Side-chain swaps in a minibinder against ribosome-binding factor A

The target is ribosome-binding factor A from the Parcubacteria group: MKTTKAEKMREAIRHAAAEFMAEASNRTSLVTVTNVHLAKRGDSATVLITVFPDDKEKEALEFASRQGGALRDFISKRISLQRVPYISFALDVGEKNRQKLDELSNS

The starting design is a helical minibinder of 77 residues: SKEELRKLKEYFRRLFAQARKFRDAGQYAKLIEYLDALIESLKSDKKWYKDDPDKVKALEFFLAEAQDFRKEAVAAA

Co-folded model of the target and the binder:
Amino acid sequence: MKTTKAEKMREAIRHAAAEFMAEASNRTSLVTVTNVHLAKRGDSATVLITVFPDDKEKEALEFASRQGGALRDFISKRISLQRVPYISFALDVGEKNRQKLDELSNS
Amino acid sequence: SKEELRKLKEYFRRLFAQARKFRDAGQYAKLIEYLDALIESLKSDKKWYKDDPDKVKALEFFLAEAQDFRKEAVAAA
């Protein structure tokens, strides 16, 4: 009972989003998909990203946010899901803090 | 899942172990900076796992521990 459809769906969305962003991104910033959080009801998913350099975060997030429908279409064509959730994007603040923790540990 | 919860707990326990190393070495400025980043990471994870009560409970425990540790570090600095 531990492996769930939600866990499999979450990972499938993460993989598709990473592939989509690699194909759709431009050369002004590096956008990395780091996590996906699926709502309890499964009707929406938030794709978490990090952006390098930091001063491109707003531009990259705005671009990604406009791509929700395109990503949903991309997923529906590549992955057999019962229902593709509504997709939104957010910055992965936790991952940024984890990277800082790693830096502090190594310096 | 139970495995995901275990991995989450192990991850944060390792981070606390590193913080204790900074304390034991007397590096309080670095310890405080490290604990600030740890606290913000815990707050962010708690937000994203809000629908998983077992993970939220673990994150609340670690957050309280990190905040207490920070208070101790500031007092000792």

The site centres on a helical stretch near the target's C terminus, where Leu101 and Leu104 offer nonpolar surface beside the polar Asn97 and the positively charged Arg98 and Lys100. The binder lays its first two helices against this stretch, with Leu15, Tyr34, Ala37 and Leu38 gathered around target Leu101. At the end of the second helix, binder Trp48 reaches a separate patch on the target's strands, formed by His37, Thr46 and Leu48.

Every structure and binding outcome described here is computed, and none has been measured. Each step alters the parent sequence, meaning the best design so far, and is compared with it. All swaps are made in the binder.

Step 1. Changing leucine 5 to isoleucine, early in the first helix, makes predicted binding stronger. Neither side chain keeps a steady contact with the target, so the interface offers no explanation. The two are isomers that differ in where they branch, and any effect may act through the binder's own packing. Ile5 enters the parent sequence.

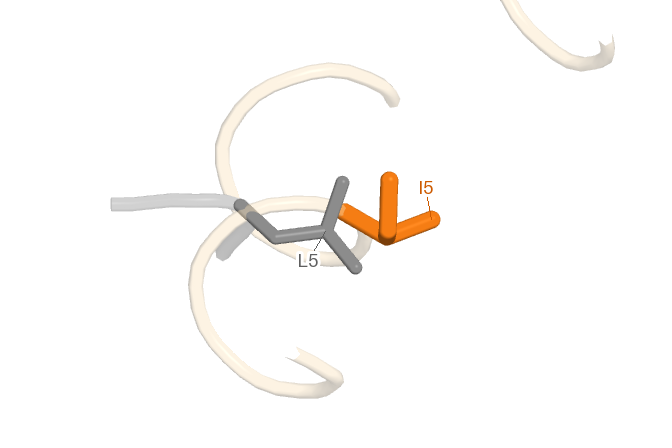
Leucine 5 to isoleucine, with the old side chain gray and the new one orange; target residues, blue in the close-ups, are too distant to appear here. The close-ups each come from a single predicted structure, whose polar contacts are dashed; the discussion ignores those that don't recur across predictions.

Step 2. Swapping glutamate 33 to proline in the second helix is predicted to be severely damaging. Glu33 lies against target Lys100 and Leu104 and forms a salt bridge with the lysine, whereas proline only grazes Leu104. Binder Lys30 also loses a hydrogen bond to target Ser107. Proline lacks the amide hydrogen that a helix needs, so it probably distorts this part of the binding face. The parent sequence keeps Glu33.

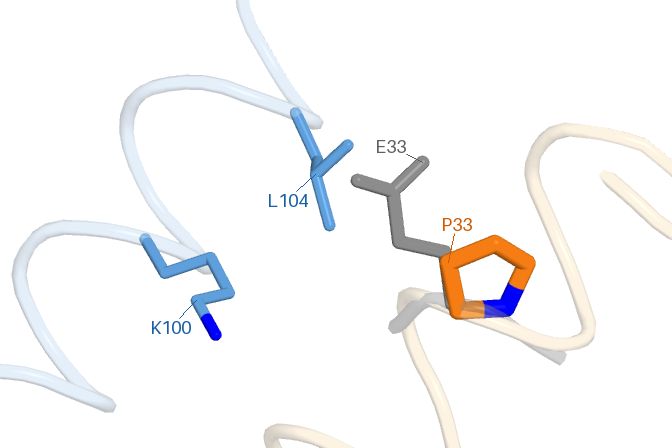
Glutamate 33 to proline, with target Lys100 and Leu104.

Step 3. With leucine 15 to phenylalanine, in the first helix, predicted binding is weaker. Leucine rests on target Leu101, and the ring reaches both Leu101 and Arg98. Binder Tyr11 and Ser41 gain hydrogen bonds to Arg98, while binder Asp51 loses its contact with target Lys40. The added contacts do not account for the decline, though a rigid ring may fit this space less comfortably. Leu15 stays.

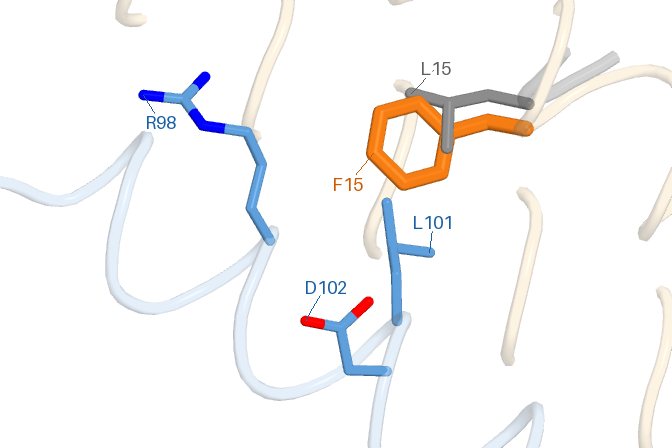
Leucine 15 to phenylalanine, with target Arg98, Leu101 and Asp102.

Step 4. Two swaps, tyrosine 49 to alanine in the second helix and phenylalanine 69 to leucine in the third, are together predicted to be advantageous. Alanine gives up the tyrosine's contact with target His37, and position 69 has no lasting target contact in either form. Binder Ala37 gains a contact with target Asn97, while binder Leu15 and Trp48 lose theirs with target Leu101 and Ala90, respectively. These shifts give no clear reason for the gain, and neither swap can be credited alone. Both pass into the parent sequence.

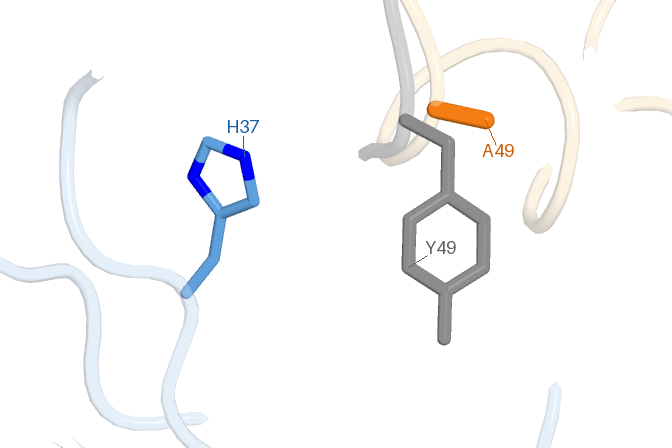
Tyrosine 49 to alanine, with target His37.

Step 5. When tyrosine 34 to isoleucine is paired with serine 44 to alanine, both in the second helix, predicted binding is much weaker. In the parent, Tyr34 covers target Leu101 and Leu104, while Ser44 touches Val93 and hydrogen-bonds to the backbone of Gly94. The variant cannot be placed on the target with confidence, so its contacts are unknown. Losing the broad ring, the serine hydroxyl or both could be responsible. Neither swap is kept.

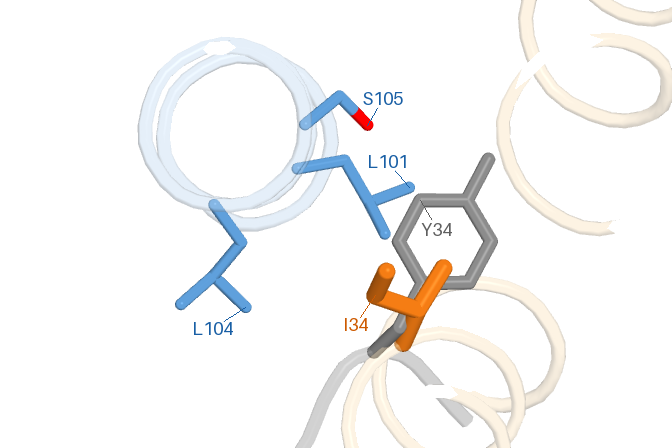
Tyrosine 34 to isoleucine, with target Leu101, Leu104 and Ser105.

Step 6. Glutamate 40 to glutamine, in the second helix, is predicted to be tolerated, with little change either way. Glutamate only brushes target Asn97, and the neutral amide settles against it more fully. Neither the closer contact nor the lost charge appears to matter much, and the parent sequence retains Glu40.

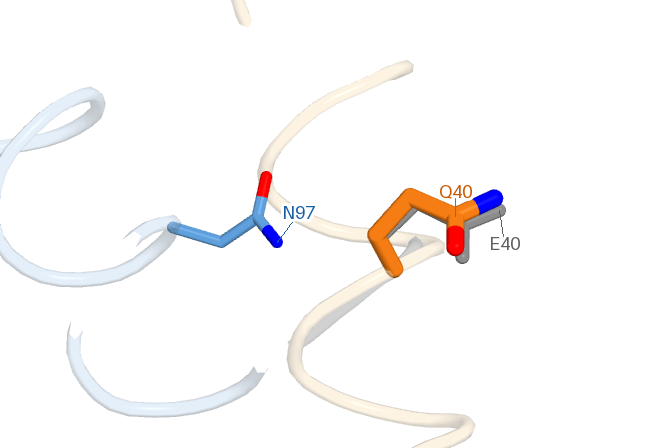
Glutamate 40 to glutamine, with target Asn97.

Step 7. Predicted binding is stronger after the swap of serine 41 to isoleucine in the second helix. The small serine makes only glancing contact with target Gly94, Asn97 and Arg98, whereas isoleucine fits against Asn97, Arg98 and Leu101. Around it, binder Tyr11 gains a hydrogen bond to Arg98, Leu15 returns to Leu101 and Glu40 meets Asn97, although Leu38 loses touch with Leu101. Isoleucine probably fills an underpacked space, lying against the leucine and the hydrocarbon portions of the polar side chains. Ile41 is carried forward.

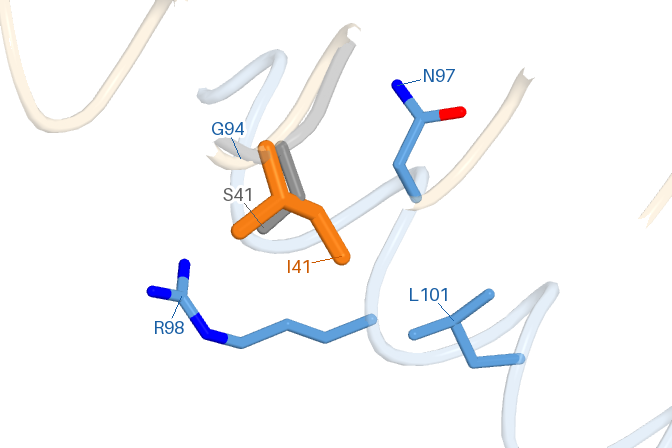
Serine 41 to isoleucine, with target Gly94, Asn97, Arg98 and Leu101.

Step 8. Aspartate 51 to arginine, in the loop after the second helix, leaves predicted binding about the same. Aspartate now scarcely reaches target Lys40, and the longer arginine lies against it. Placing a positive charge beside lysine carries no evident cost, which suggests that this edge of the site is exposed and forgiving. Asp51 remains.

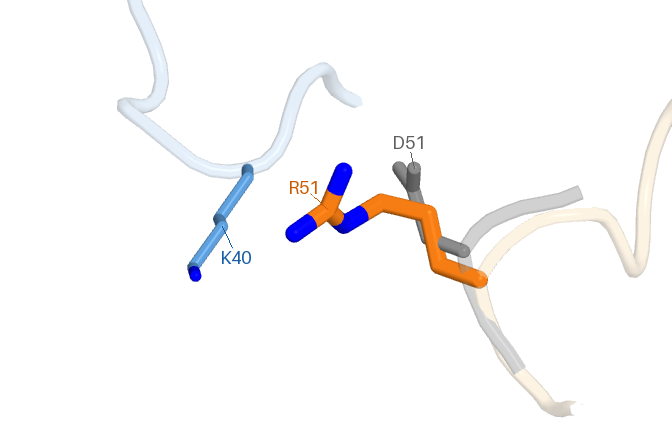
Aspartate 51 to arginine, with target Lys40.

Step 9. The combination of glutamate 33 to aspartate and serine 44 to leucine is predicted to be highly damaging. The shorter Asp33 still touches target Leu104 but loses Lys100 and the salt bridge. Ser44, by now only skimming target Val93 and Gly94, gives way to a leucine that presses on Val93. Binder Tyr11 loses its hydrogen bond to target Arg98 and Glu40 leaves Asn97; Leu38 regains Leu101, and binder Glu4 comes near the like-charged target Glu7. Aspartate's poorer fit to a helix or leucine's bulk may shift the binder, but the two effects cannot be separated. The parent sequence stands.

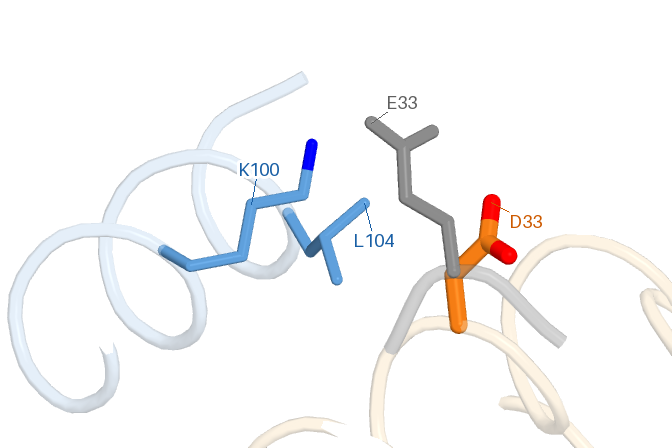
Glutamate 33 to aspartate, with target Lys100 and Leu104.

Step 10. Trimming lysine 30 to alanine, early in the second helix, is predicted to be neutral. Lys30 hydrogen-bonds to target Ser107, including its backbone, and alanine makes no steady contact. Ser107 ends the target chain, where mobility and competing water may make such bonds worth little. The swap is not adopted.

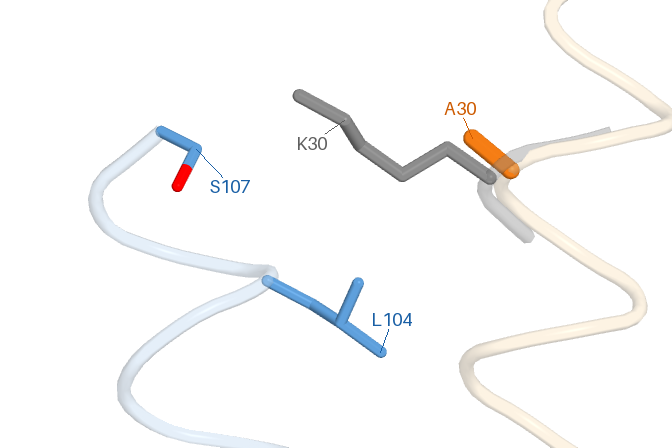
Lysine 30 to alanine, with target Leu104 and Ser107.

Step 11. Isoleucine 41 to arginine, together with serine 44 to glutamate, makes predicted binding far weaker. Arg41 hydrogen-bonds to the backbone of target Gly94 and touches Asn97 and Leu101, but lacks isoleucine's contact with Arg98. Glu44 rests on target Val93, and binder Glu40 gains a backbone hydrogen bond with Asn97. Meanwhile, binder Tyr11, Leu15 and Glu33 lose their respective contacts with target Arg98, Leu101 and Lys100. Long, charged side chains plausibly disrupt this close-packed region, although either swap could carry most of the cost. Both are discarded.

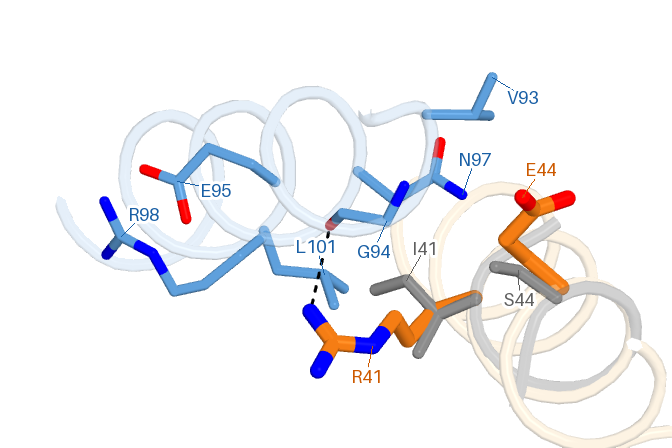
Isoleucine 41 to arginine and serine 44 to glutamate, with target Val93, Gly94, Glu95, Asn97, Arg98 and Leu101.

Step 12. Replacing a polar side chain in the first helix, glutamine 18 to leucine, has no appreciable effect on predicted binding. Both residues lie against target Ser105, and binder Lys30 picks up a hydrogen bond to the backbone of target Leu104. A small, polar serine presumably offers leucine little nonpolar surface to bury. The parent sequence keeps Gln18.

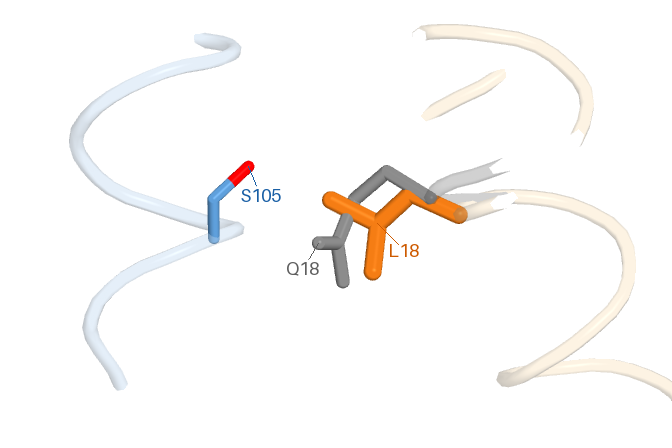
Glutamine 18 to leucine, with target Ser105.

Step 13. The swap of lysine 30 to glutamine is predicted to be tolerated, without improvement. Although glutamine can form hydrogen bonds, it does not take over those with target Ser107 and finds no other regular partner. As with alanine, the bonds appear dispensable. Lys30 stays.

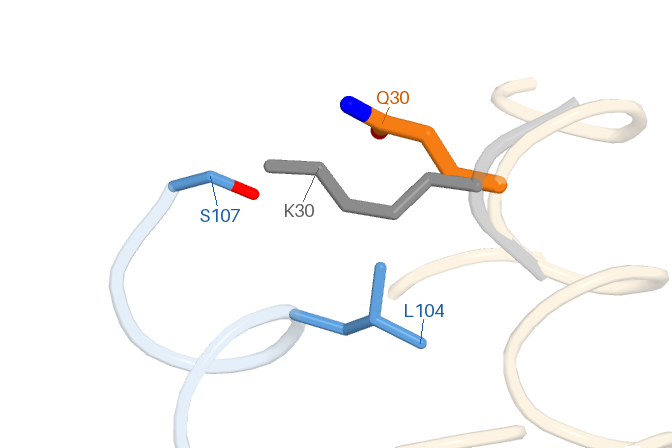
Lysine 30 to glutamine, with target Leu104 and Ser107.

Step 14. Reversing the charge, lysine 30 to glutamate, leaves predicted binding essentially unchanged. The bonds to target Ser107 disappear again, and binder Leu38 regains contact with target Leu101. Positive, neutral and negative residues fare alike here, as expected of a position at the solvent-facing rim. The parent sequence is unaltered.

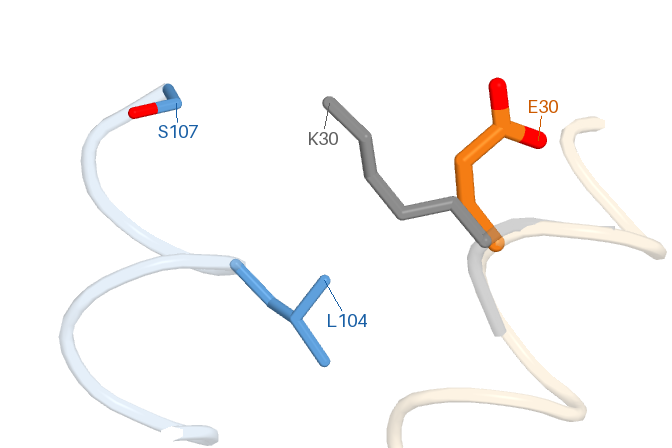
Lysine 30 to glutamate, with target Leu104 and Ser107.

Step 15. With tryptophan 48 to asparagine, at the end of the second helix, predicted binding is much weaker. The indole spans His37, Thr46 and Leu48 on the target's strands, while asparagine just reaches His37. As the only swap in this step, it points to Trp48 as an anchor, probably because its large, flat ring covers surface that a short amide leaves bare. Trp48 is retained.

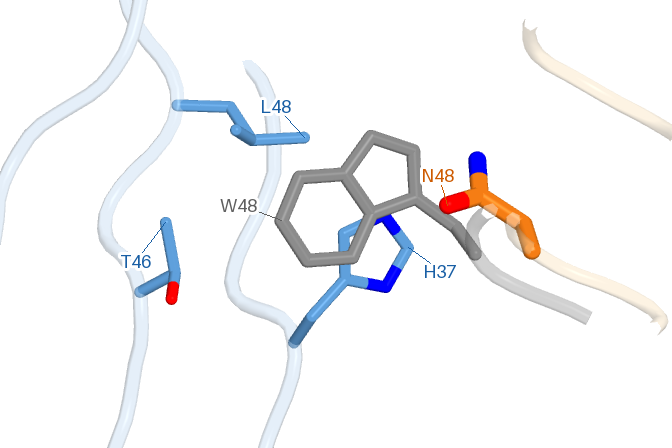
Tryptophan 48 to asparagine, with target His37, Thr46 and Leu48.

Step 16. Phenylalanine 12 to tyrosine, in the first helix, is predicted to make little difference. Phenylalanine has no steady target contact, and tyrosine comes only into light contact with target Arg98. The added hydroxyl seems to be accommodated without finding a useful partner, and Phe12 remains.

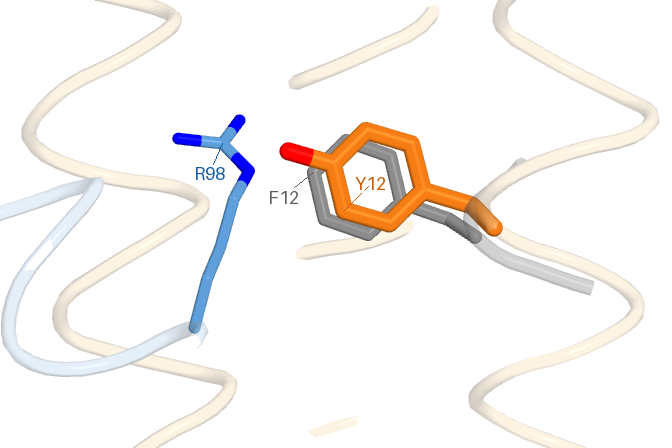
Phenylalanine 12 to tyrosine, with target Arg98.

Step 17. Swapping glutamate 33 to arginine leaves predicted binding about level with that of the parent sequence. Arginine keeps the contact with target Leu104 but gives up Lys100 and the salt bridge, and binder Ala37 also loses Lys100. The salt bridge therefore appears dispensable, and its loss alone is unlikely to explain steps 2 and 9. What glutamate and arginine share is a long side chain that suits a helix and can lie against Leu104. Glu33 stays.

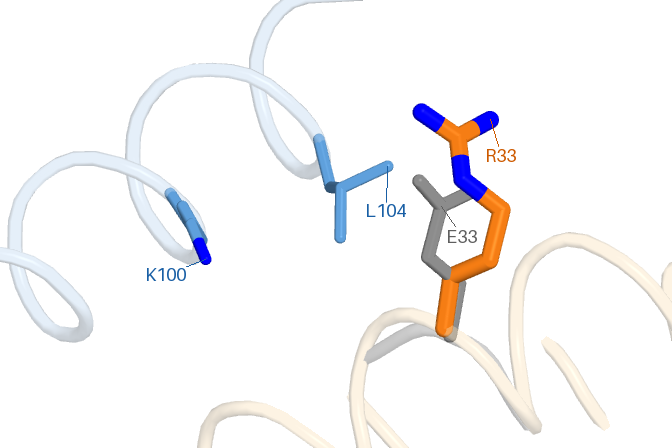
Glutamate 33 to arginine, with target Lys100 and Leu104.

Step 18. Glutamine 18 to threonine is predicted to be tolerated, bringing no clear gain or loss. The shorter side chain retains only a faint contact with target Ser105, where glutamine sits closely. Taken with the leucine swap, this suggests that the contact contributes little. The parent sequence keeps Gln18.

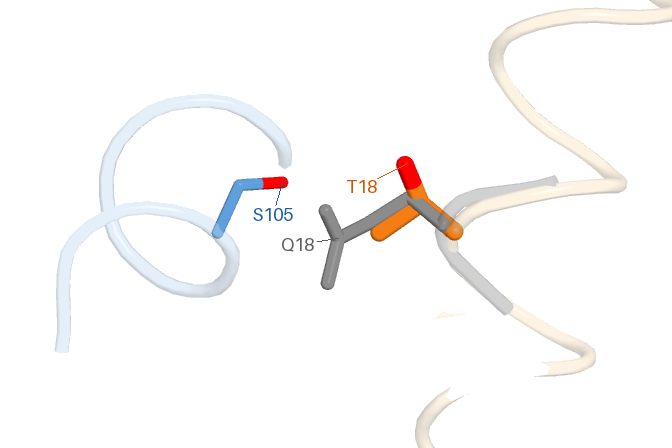
Glutamine 18 to threonine, with target Ser105.

The best design overall is the one from step 7, carrying Ile5, Ile41, Ala49 and Leu69. Its interface is modelled with confidence, and its predicted binding is far stronger than that of the starting design.

Its sequence is: SKEEIRKLKEYFRRLFAQARKFRDAGQYAKLIEYLDALIEILKSDKKWAKDDPDKVKALEFFLAEAQDLRKEAVAAA

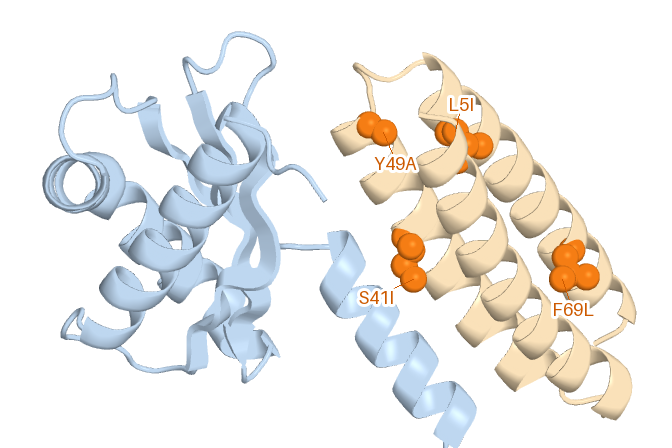
The final complex, with the target pale blue, the binder pale orange and the side chains that differ from the start as orange spheres.

For this target, the predictions favor a binder that packs closely on two patches. On the target's strands, His37, Thr46 and Leu48 call for a broad aromatic side chain such as binder Trp48. On the target's helix, they favor a nonpolar cluster around Leu101, with isoleucine rather than serine at binder position 41 and leucine rather than phenylalanine at 15. Binder Tyr34 and Ala37 complete this cluster, while Tyr11 and Asp45 meet target Arg98 with a hydrogen bond and a salt bridge, though none of these four is tested alone.

Binder position 33 appears to need a helix-compatible side chain that reaches target Leu104, and accepts either charge. The predictions argue against proline there and against a small polar residue at 48. Serine is the cautious choice at 44, because every variant that replaces it is predicted to bind far more weakly, although each also carries a second swap. Binder positions 12, 18, 30, 40 and 51 accept the alternatives tried, and polar contacts at the rim appear to count for less than a close fit on the two patches.